Variants of a minibinder against urease accessory protein UreE

The target is UreE from Agrobacterium fabrum: MLRVTSYHPAGTPGDEPSGYVTLAHDQRHLRRKLLHLQNDEMVMLDLKEAVLFAHGDLLVVENGDLIEVRAADEKLFEIKAKDRLHLIELAWHLGNRHLAAQIEEERILILRDHVIRAMLEGLGATVRDVEEPFQPARGAYHAHGGHSHDHGQGHHHHDHG

The starting design is a minibinder of 63 residues: NEPPLPDYNDPEFASLQRQARAVRRALRALGPGEAPALRARLEARSRELDYRIEQRFEAKRAQ

The site lies mostly on strands of UreE. There the target's Leu34, Met42 and Met44, with Met1 from a loop, offer nonpolar surface, alongside His36 and the charged Arg3, Arg32, Lys33, Asp40, Glu41 and Asp46. The binder meets this surface with two helices. All structures and binding effects here are computed predictions, not measurements. Every change is made in the binder, and each variant is compared with the parent sequence, the best design up to that point.

How does Gln17Ile rate as a change to binding? Neutral, the prediction suggests. In the first helix, isoleucine rests against the target's Met1 and Met42 just as glutamine does. A more nonpolar side chain might suit these methionines, but it reaches no new partner, and Gln17 stays.

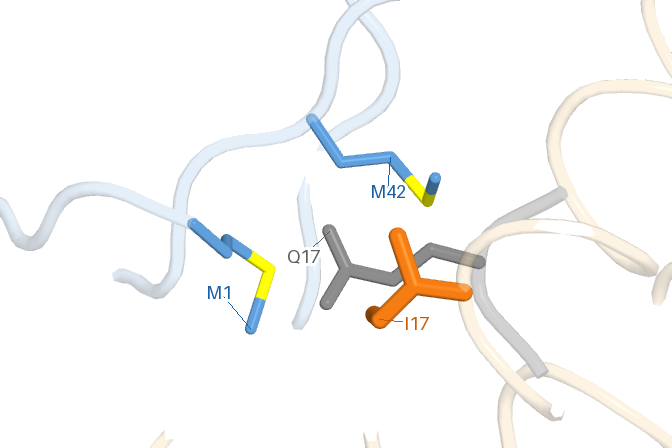
Gln17Ile is shown with the old side chain in gray, the new one in orange, and target Met1 and Met42 in blue. Here and below, any dashes link polar atoms that lie close in one sampled model; the description keeps to bonds found in a majority of the models.

Is binding preserved in the Arg24Asn variant? Yes, it is predicted to be essentially preserved. Asparagine keeps this first-helix position against the target's His36 and adds a hydrogen bond to it. The long, charged arginine seems dispensable, but the new bond brings no clear advantage and the change is not kept.

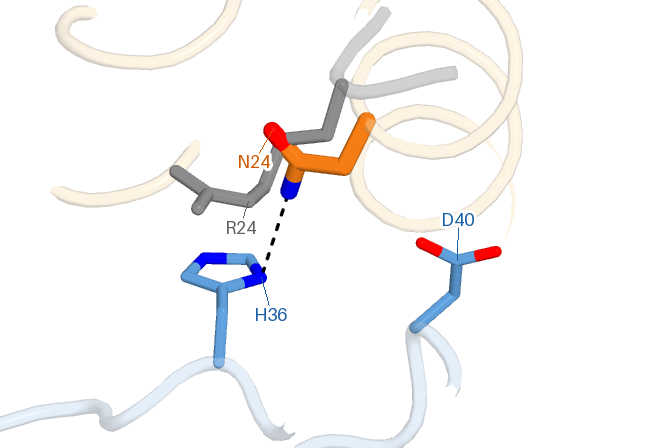
Arg24Asn is shown with target His36 and Asp40.

Does Leu5Tyr + Gln17Met strengthen or weaken the complex? It does neither in the model. In the binder's opening loop, Leu5 has no steady target contact, whereas tyrosine hydrogen-bonds to the target's Arg3 and Glu62. Methionine keeps glutamine's contacts with target Met1 and Met42. Bonds from a flexible loop may be worth little, and neither change is adopted here.

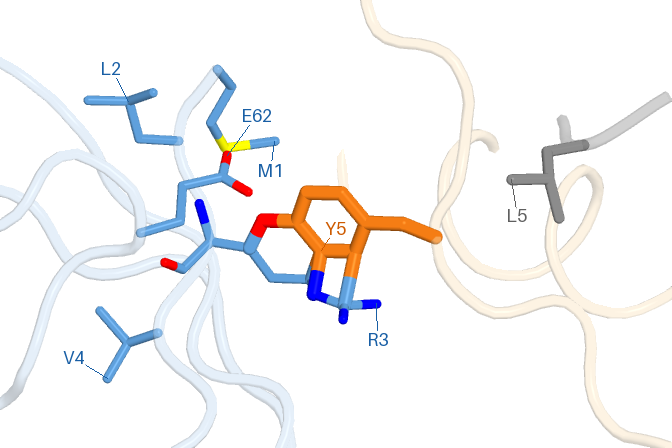
Leu5Tyr is shown with target Met1, Arg3 and Glu62, the old binder laid onto the new pose.

Does the Ile53Trp variant bind less well than the parent sequence? Yes, it is predicted to bind far less well. Isoleucine in the second helix sits against the target's Leu34. Tryptophan also reaches target Met1 and Met44, while the binder's Phe13 loses touch with that Met1. The large ring probably crowds a closely fitted spot, and Ile53 stays.

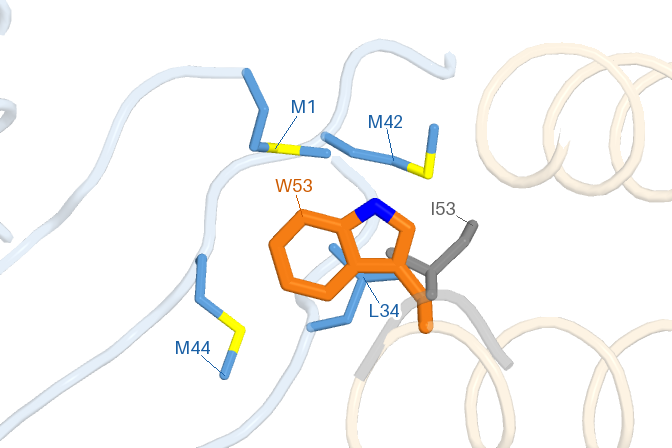
Ile53Trp is shown with target Met1, Leu34, Met42 and Met44.

How does Asp50Trp + Phe57Trp rate? Very harmful to predicted binding. In the parent sequence, Asp50 lies against the target's Leu34 and hydrogen-bonds to its His36, while Phe57 meets target Arg3, Met44 and Asp46. With tryptophan at both second-helix positions, the binder cannot be placed reliably. Excess bulk is a plausible cause, though neither change can be singled out, and both are dropped.

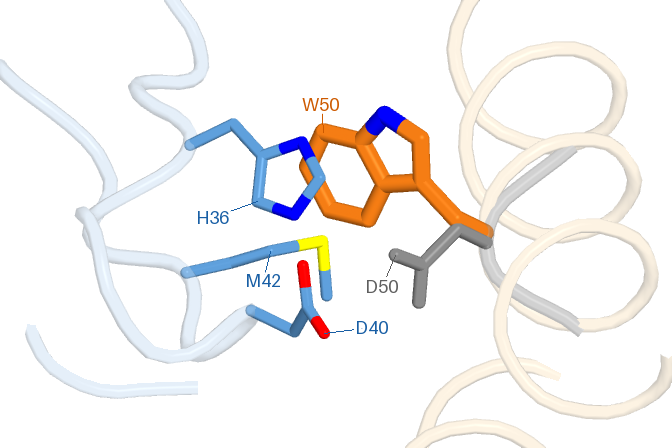
Asp50Trp is shown with target His36, Asp40 and Met42, the old binder laid onto the new pose.

Is binding preserved in the Asp50Asn variant? No, predicted binding is greatly reduced, and the binder's position becomes uncertain. Asparagine is about the size of aspartate but lacks its charge, which suggests that the carboxylate matters as a hydrogen-bond acceptor for the target's His36. Tryptophan removes that group too. Asp50 is retained.

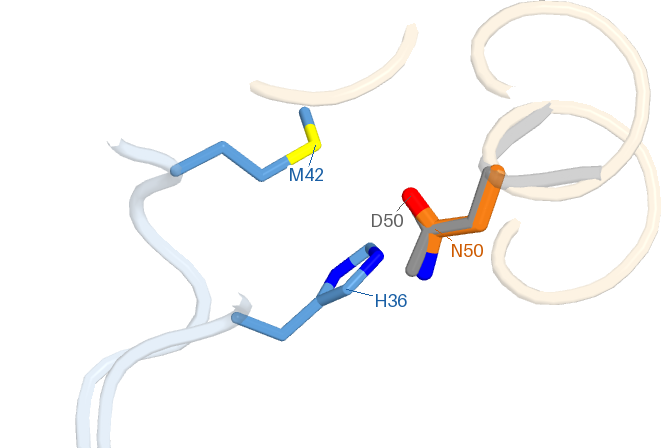
Asp50Asn is shown with target His36 and Met42, the old binder laid onto the new pose.

Does Leu5Tyr + Glu58Phe strengthen or weaken the complex? It strengthens the modelled complex. In the second helix, glutamate's salt bridge to the target's Arg32 gives way to a ring lying against target Arg32, Met44 and Asp46. Tyrosine, replacing a leucine with no steady contact, only grazes target Met1 and Glu62. The phenylalanine may extend the buried nonpolar surface, but it is never tested alone, so the gain belongs to the pair. Both changes enter the parent sequence.

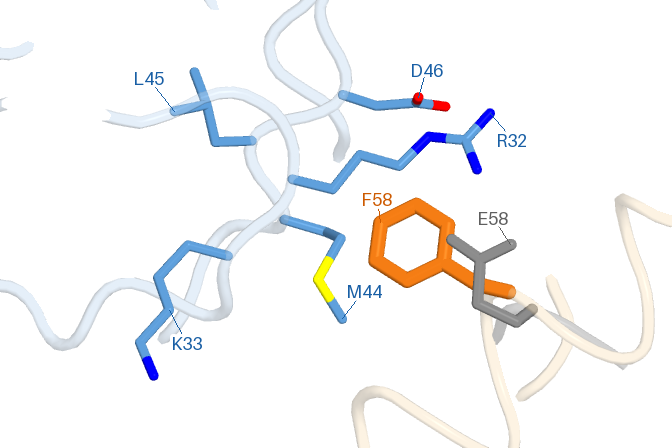
Glu58Phe is shown with target Arg32, Lys33, Met44, Leu45 and Asp46.

Does the Gln17Met variant bind less well than this new parent sequence? No, it is expected to bind about as well. Methionine touches the same target residues as glutamine, Met1 and Met42. As with isoleucine, removing the polar amide seems to matter little, and the change is left out.

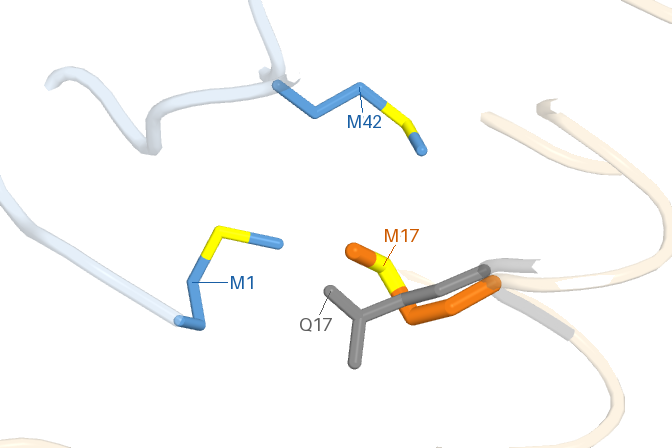
Gln17Met is shown with target Met1 and Met42.

How does Arg28Tyr rate as a change to binding? Most likely neutral, by prediction. Arginine, late in the first helix, forms a salt bridge with the target's Asp40, while tyrosine finds no lasting partner. The bridge may contribute little, as is common for charge pairs exposed to water. Arg28 stays.

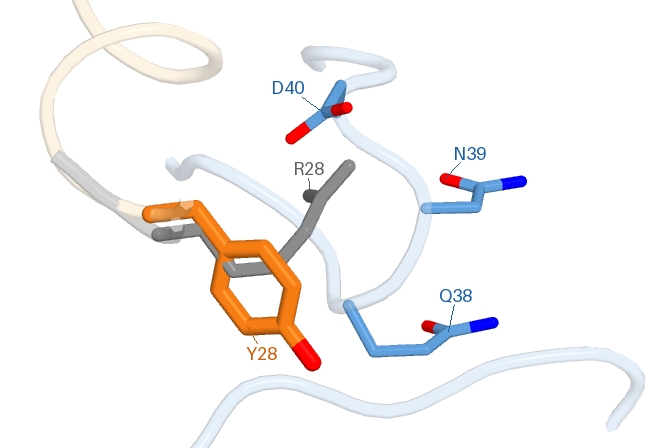
Arg28Tyr is shown with target Gln38, Asn39 and Asp40.

Is binding preserved in the Ser46Leu variant? Preserved and slightly improved, according to the prediction. Serine in the second helix makes no steady target contact, and leucine just brushes the target's His36. The binder's Arg21 also gains contact with target Met42, and the binder's Arg24 bonds to target Asp40 and the backbone of target Leu37. The small benefit may therefore be indirect, perhaps helped by leucine's preference for helices. Leu46 is carried forward.

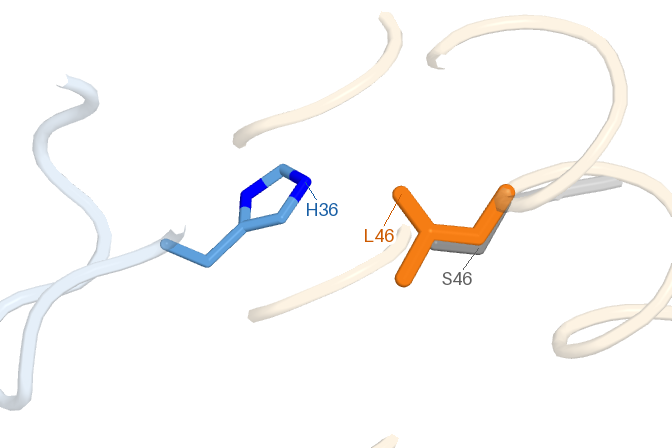
Ser46Leu is shown with target His36.

Does Arg28Gln + Leu46Ser strengthen or weaken the complex? Neither, as computed. Glutamine trades the salt bridge with the target's Asp40 for a faint touch, and serine withdraws from target His36. The contacts just gained by the binder's Arg21 and Arg24 disappear as well. That these losses hardly register suggests that both changed positions are peripheral. The parent sequence keeps Arg28 and Leu46.

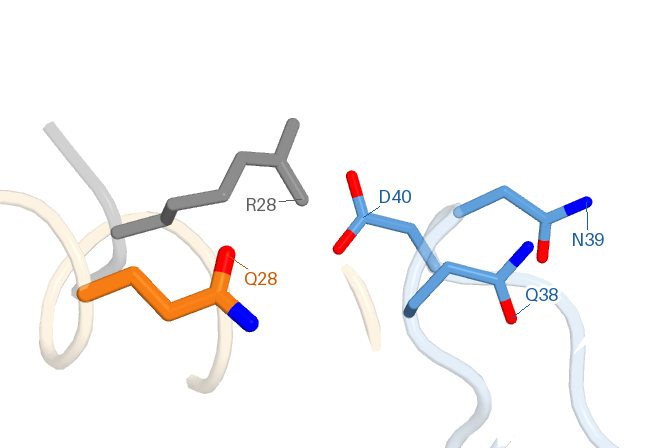
Arg28Gln is shown with target Gln38, Asn39 and Asp40.

Does the Arg24Gln + Phe57Tyr variant bind less well than the parent sequence? No, predicted binding is about the same. Glutamine stays against the target's His36 but lacks arginine's bonds to target Leu37 and Asp40. Tyrosine keeps a ring on target Met1 and Met44, though it leaves target Arg3. The surviving contacts may be the ones that matter. Neither change is kept.

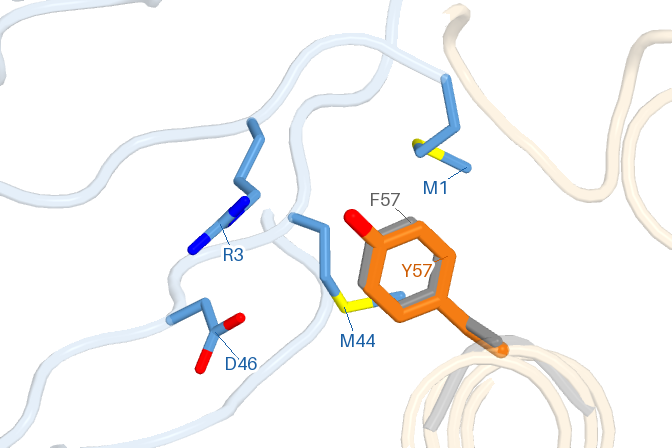
Phe57Tyr is shown with target Met1, Arg3, Met44 and Asp46.

How does Arg61Gln rate? Probably neutral for modelled binding. Near the end of the second helix, arginine sits close to the target's Arg3, another positive charge. Glutamine removes that pairing and only skims target Arg3 and Asp46. Any relief from repulsion may be small or offset by lost contacts, and Arg61 remains.

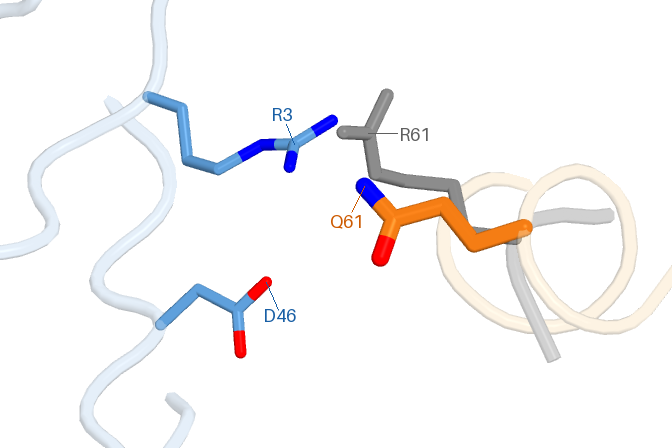
Arg61Gln is shown with target Arg3 and Asp46.

Is binding preserved in the Phe57Arg variant? No, it is predicted to fall sharply. Phenylalanine lies against the target's Met1, Arg3 and Met44, whereas the arginine variant has no dependable placement. The likely trouble is a positive charge replacing a nonpolar ring beside methionines and a target arginine. Phe57 is retained.

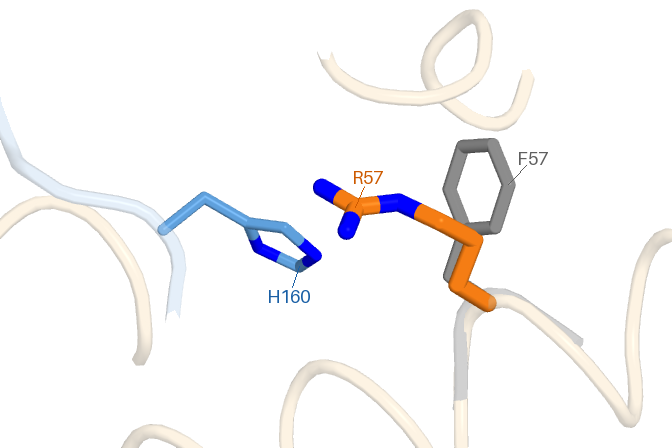
Phe57Arg is shown with target His160, the old binder laid onto the new pose.

Does Phe13Met + Glu54Tyr strengthen or weaken the complex? It is predicted to do neither. In the first helix, methionine loses phenylalanine's contact with the target's Met1. In the second, tyrosine gives up glutamate's salt bridge to target Lys33 and hydrogen bond to the backbone of target Leu34, and lies against target Arg32 and Met44. The ring's packing may offset the losses, but the two effects cannot be separated. The parent sequence is unchanged.

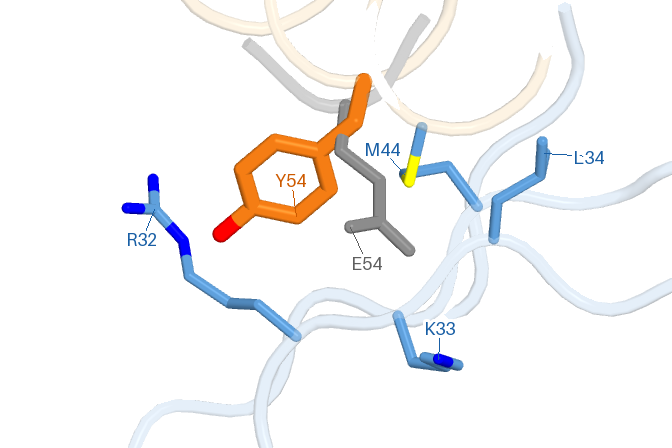
Glu54Tyr is shown with target Arg32, Lys33, Leu34 and Met44.

Does Gln17Ile, made in the current parent sequence, bind less well? No, just as well in the model. Isoleucine again takes over glutamine's contacts with the target's Met1 and Met42. The position appears as tolerant as it is in the starting design, and Gln17 stays.

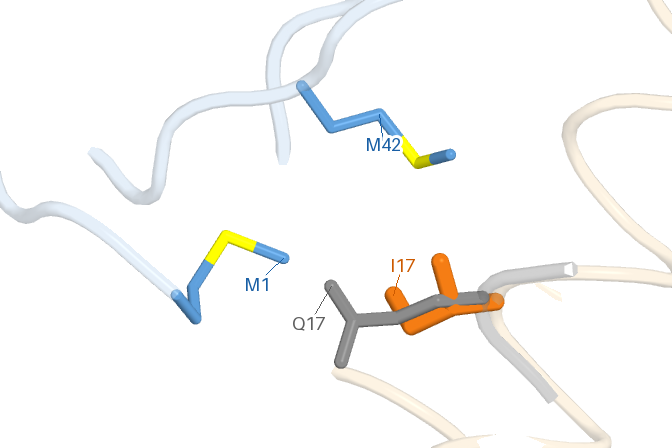
Gln17Ile is shown with target Met1 and Met42.

How does Phe57Tyr rate on its own? It is expected to be neutral for binding. Tyrosine preserves phenylalanine's contacts with the target's Met1, Arg3 and Met44. Set beside the arginine variant and the double tryptophan variant, this suggests that a six-membered aromatic ring fits here, with or without a hydroxyl. The change is not adopted.

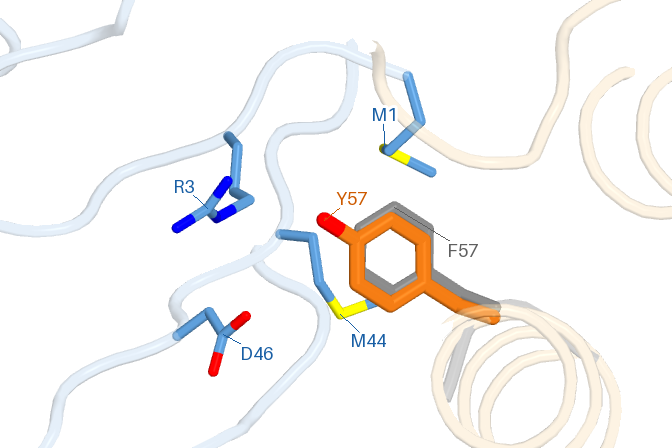
Phe57Tyr is shown with target Met1, Arg3, Met44 and Asp46.

Is binding preserved in the Arg24Val variant? Preserved, and predicted to improve slightly. Valine stays against the target's His36 while giving up arginine's salt bridge to target Asp40 and hydrogen bond to the backbone of target Leu37. The binder's Arg28 now bonds to the target backbone at Leu37 and Gln38. Since the asparagine and glutamine variants are neutral, a compact nonpolar group may suit this spot a little better than a polar one. Val24 is carried forward.

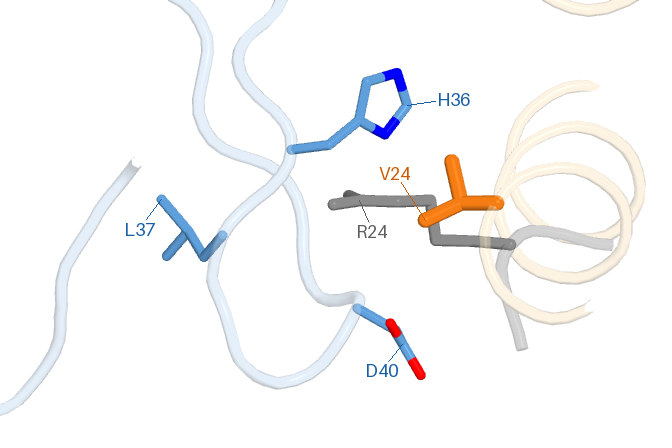
Arg24Val is shown with target His36, Leu37 and Asp40.

Which design is best overall? It is Leu5Tyr + Arg24Val + Ser46Leu + Glu58Phe, which is predicted to bind far better than the starting design and has a confidently modelled interface.

Its sequence is: NEPPYPDYNDPEFASLQRQARAVVRALRALGPGEAPALRARLEARLRELDYRIEQRFFAKRAQ

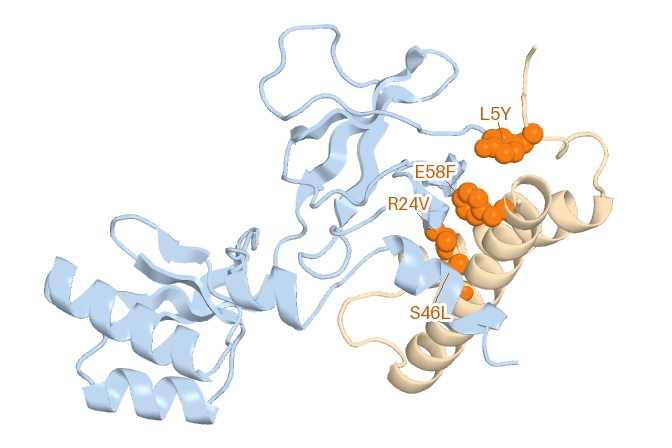
The whole final complex is shown with the target in pale blue, the binder in pale orange, and side chains that differ from the start as orange spheres.

What does this target want from a binder? The predictions favor an interface carried by the binder's second helix. That means aspartate at position 50 to pair with the target's His36, a moderately sized nonpolar residue such as isoleucine at 53 against target Leu34, and phenylalanine or tyrosine at 57 over target Met1 and Met44. They also favor phenylalanine at binder position 58, against target Arg32, Met44 and Asp46, in combination with tyrosine at binder position 5. Valine at 24 and leucine at 46 of the binder, both near the target's His36, bring smaller predicted gains.

Elsewhere the binder has more freedom: positions 17, 28 and 61 accept the replacements tried, as do 13 and 54 when changed together, and an extra hydrogen bond or salt bridge does not reliably improve predicted binding. What the predictions disfavor is disturbing the center of the second helix by removing the carboxylate at 50, forcing tryptophan into 53 or into 50 and 57 together, or replacing the ring at 57 with a positively charged arginine.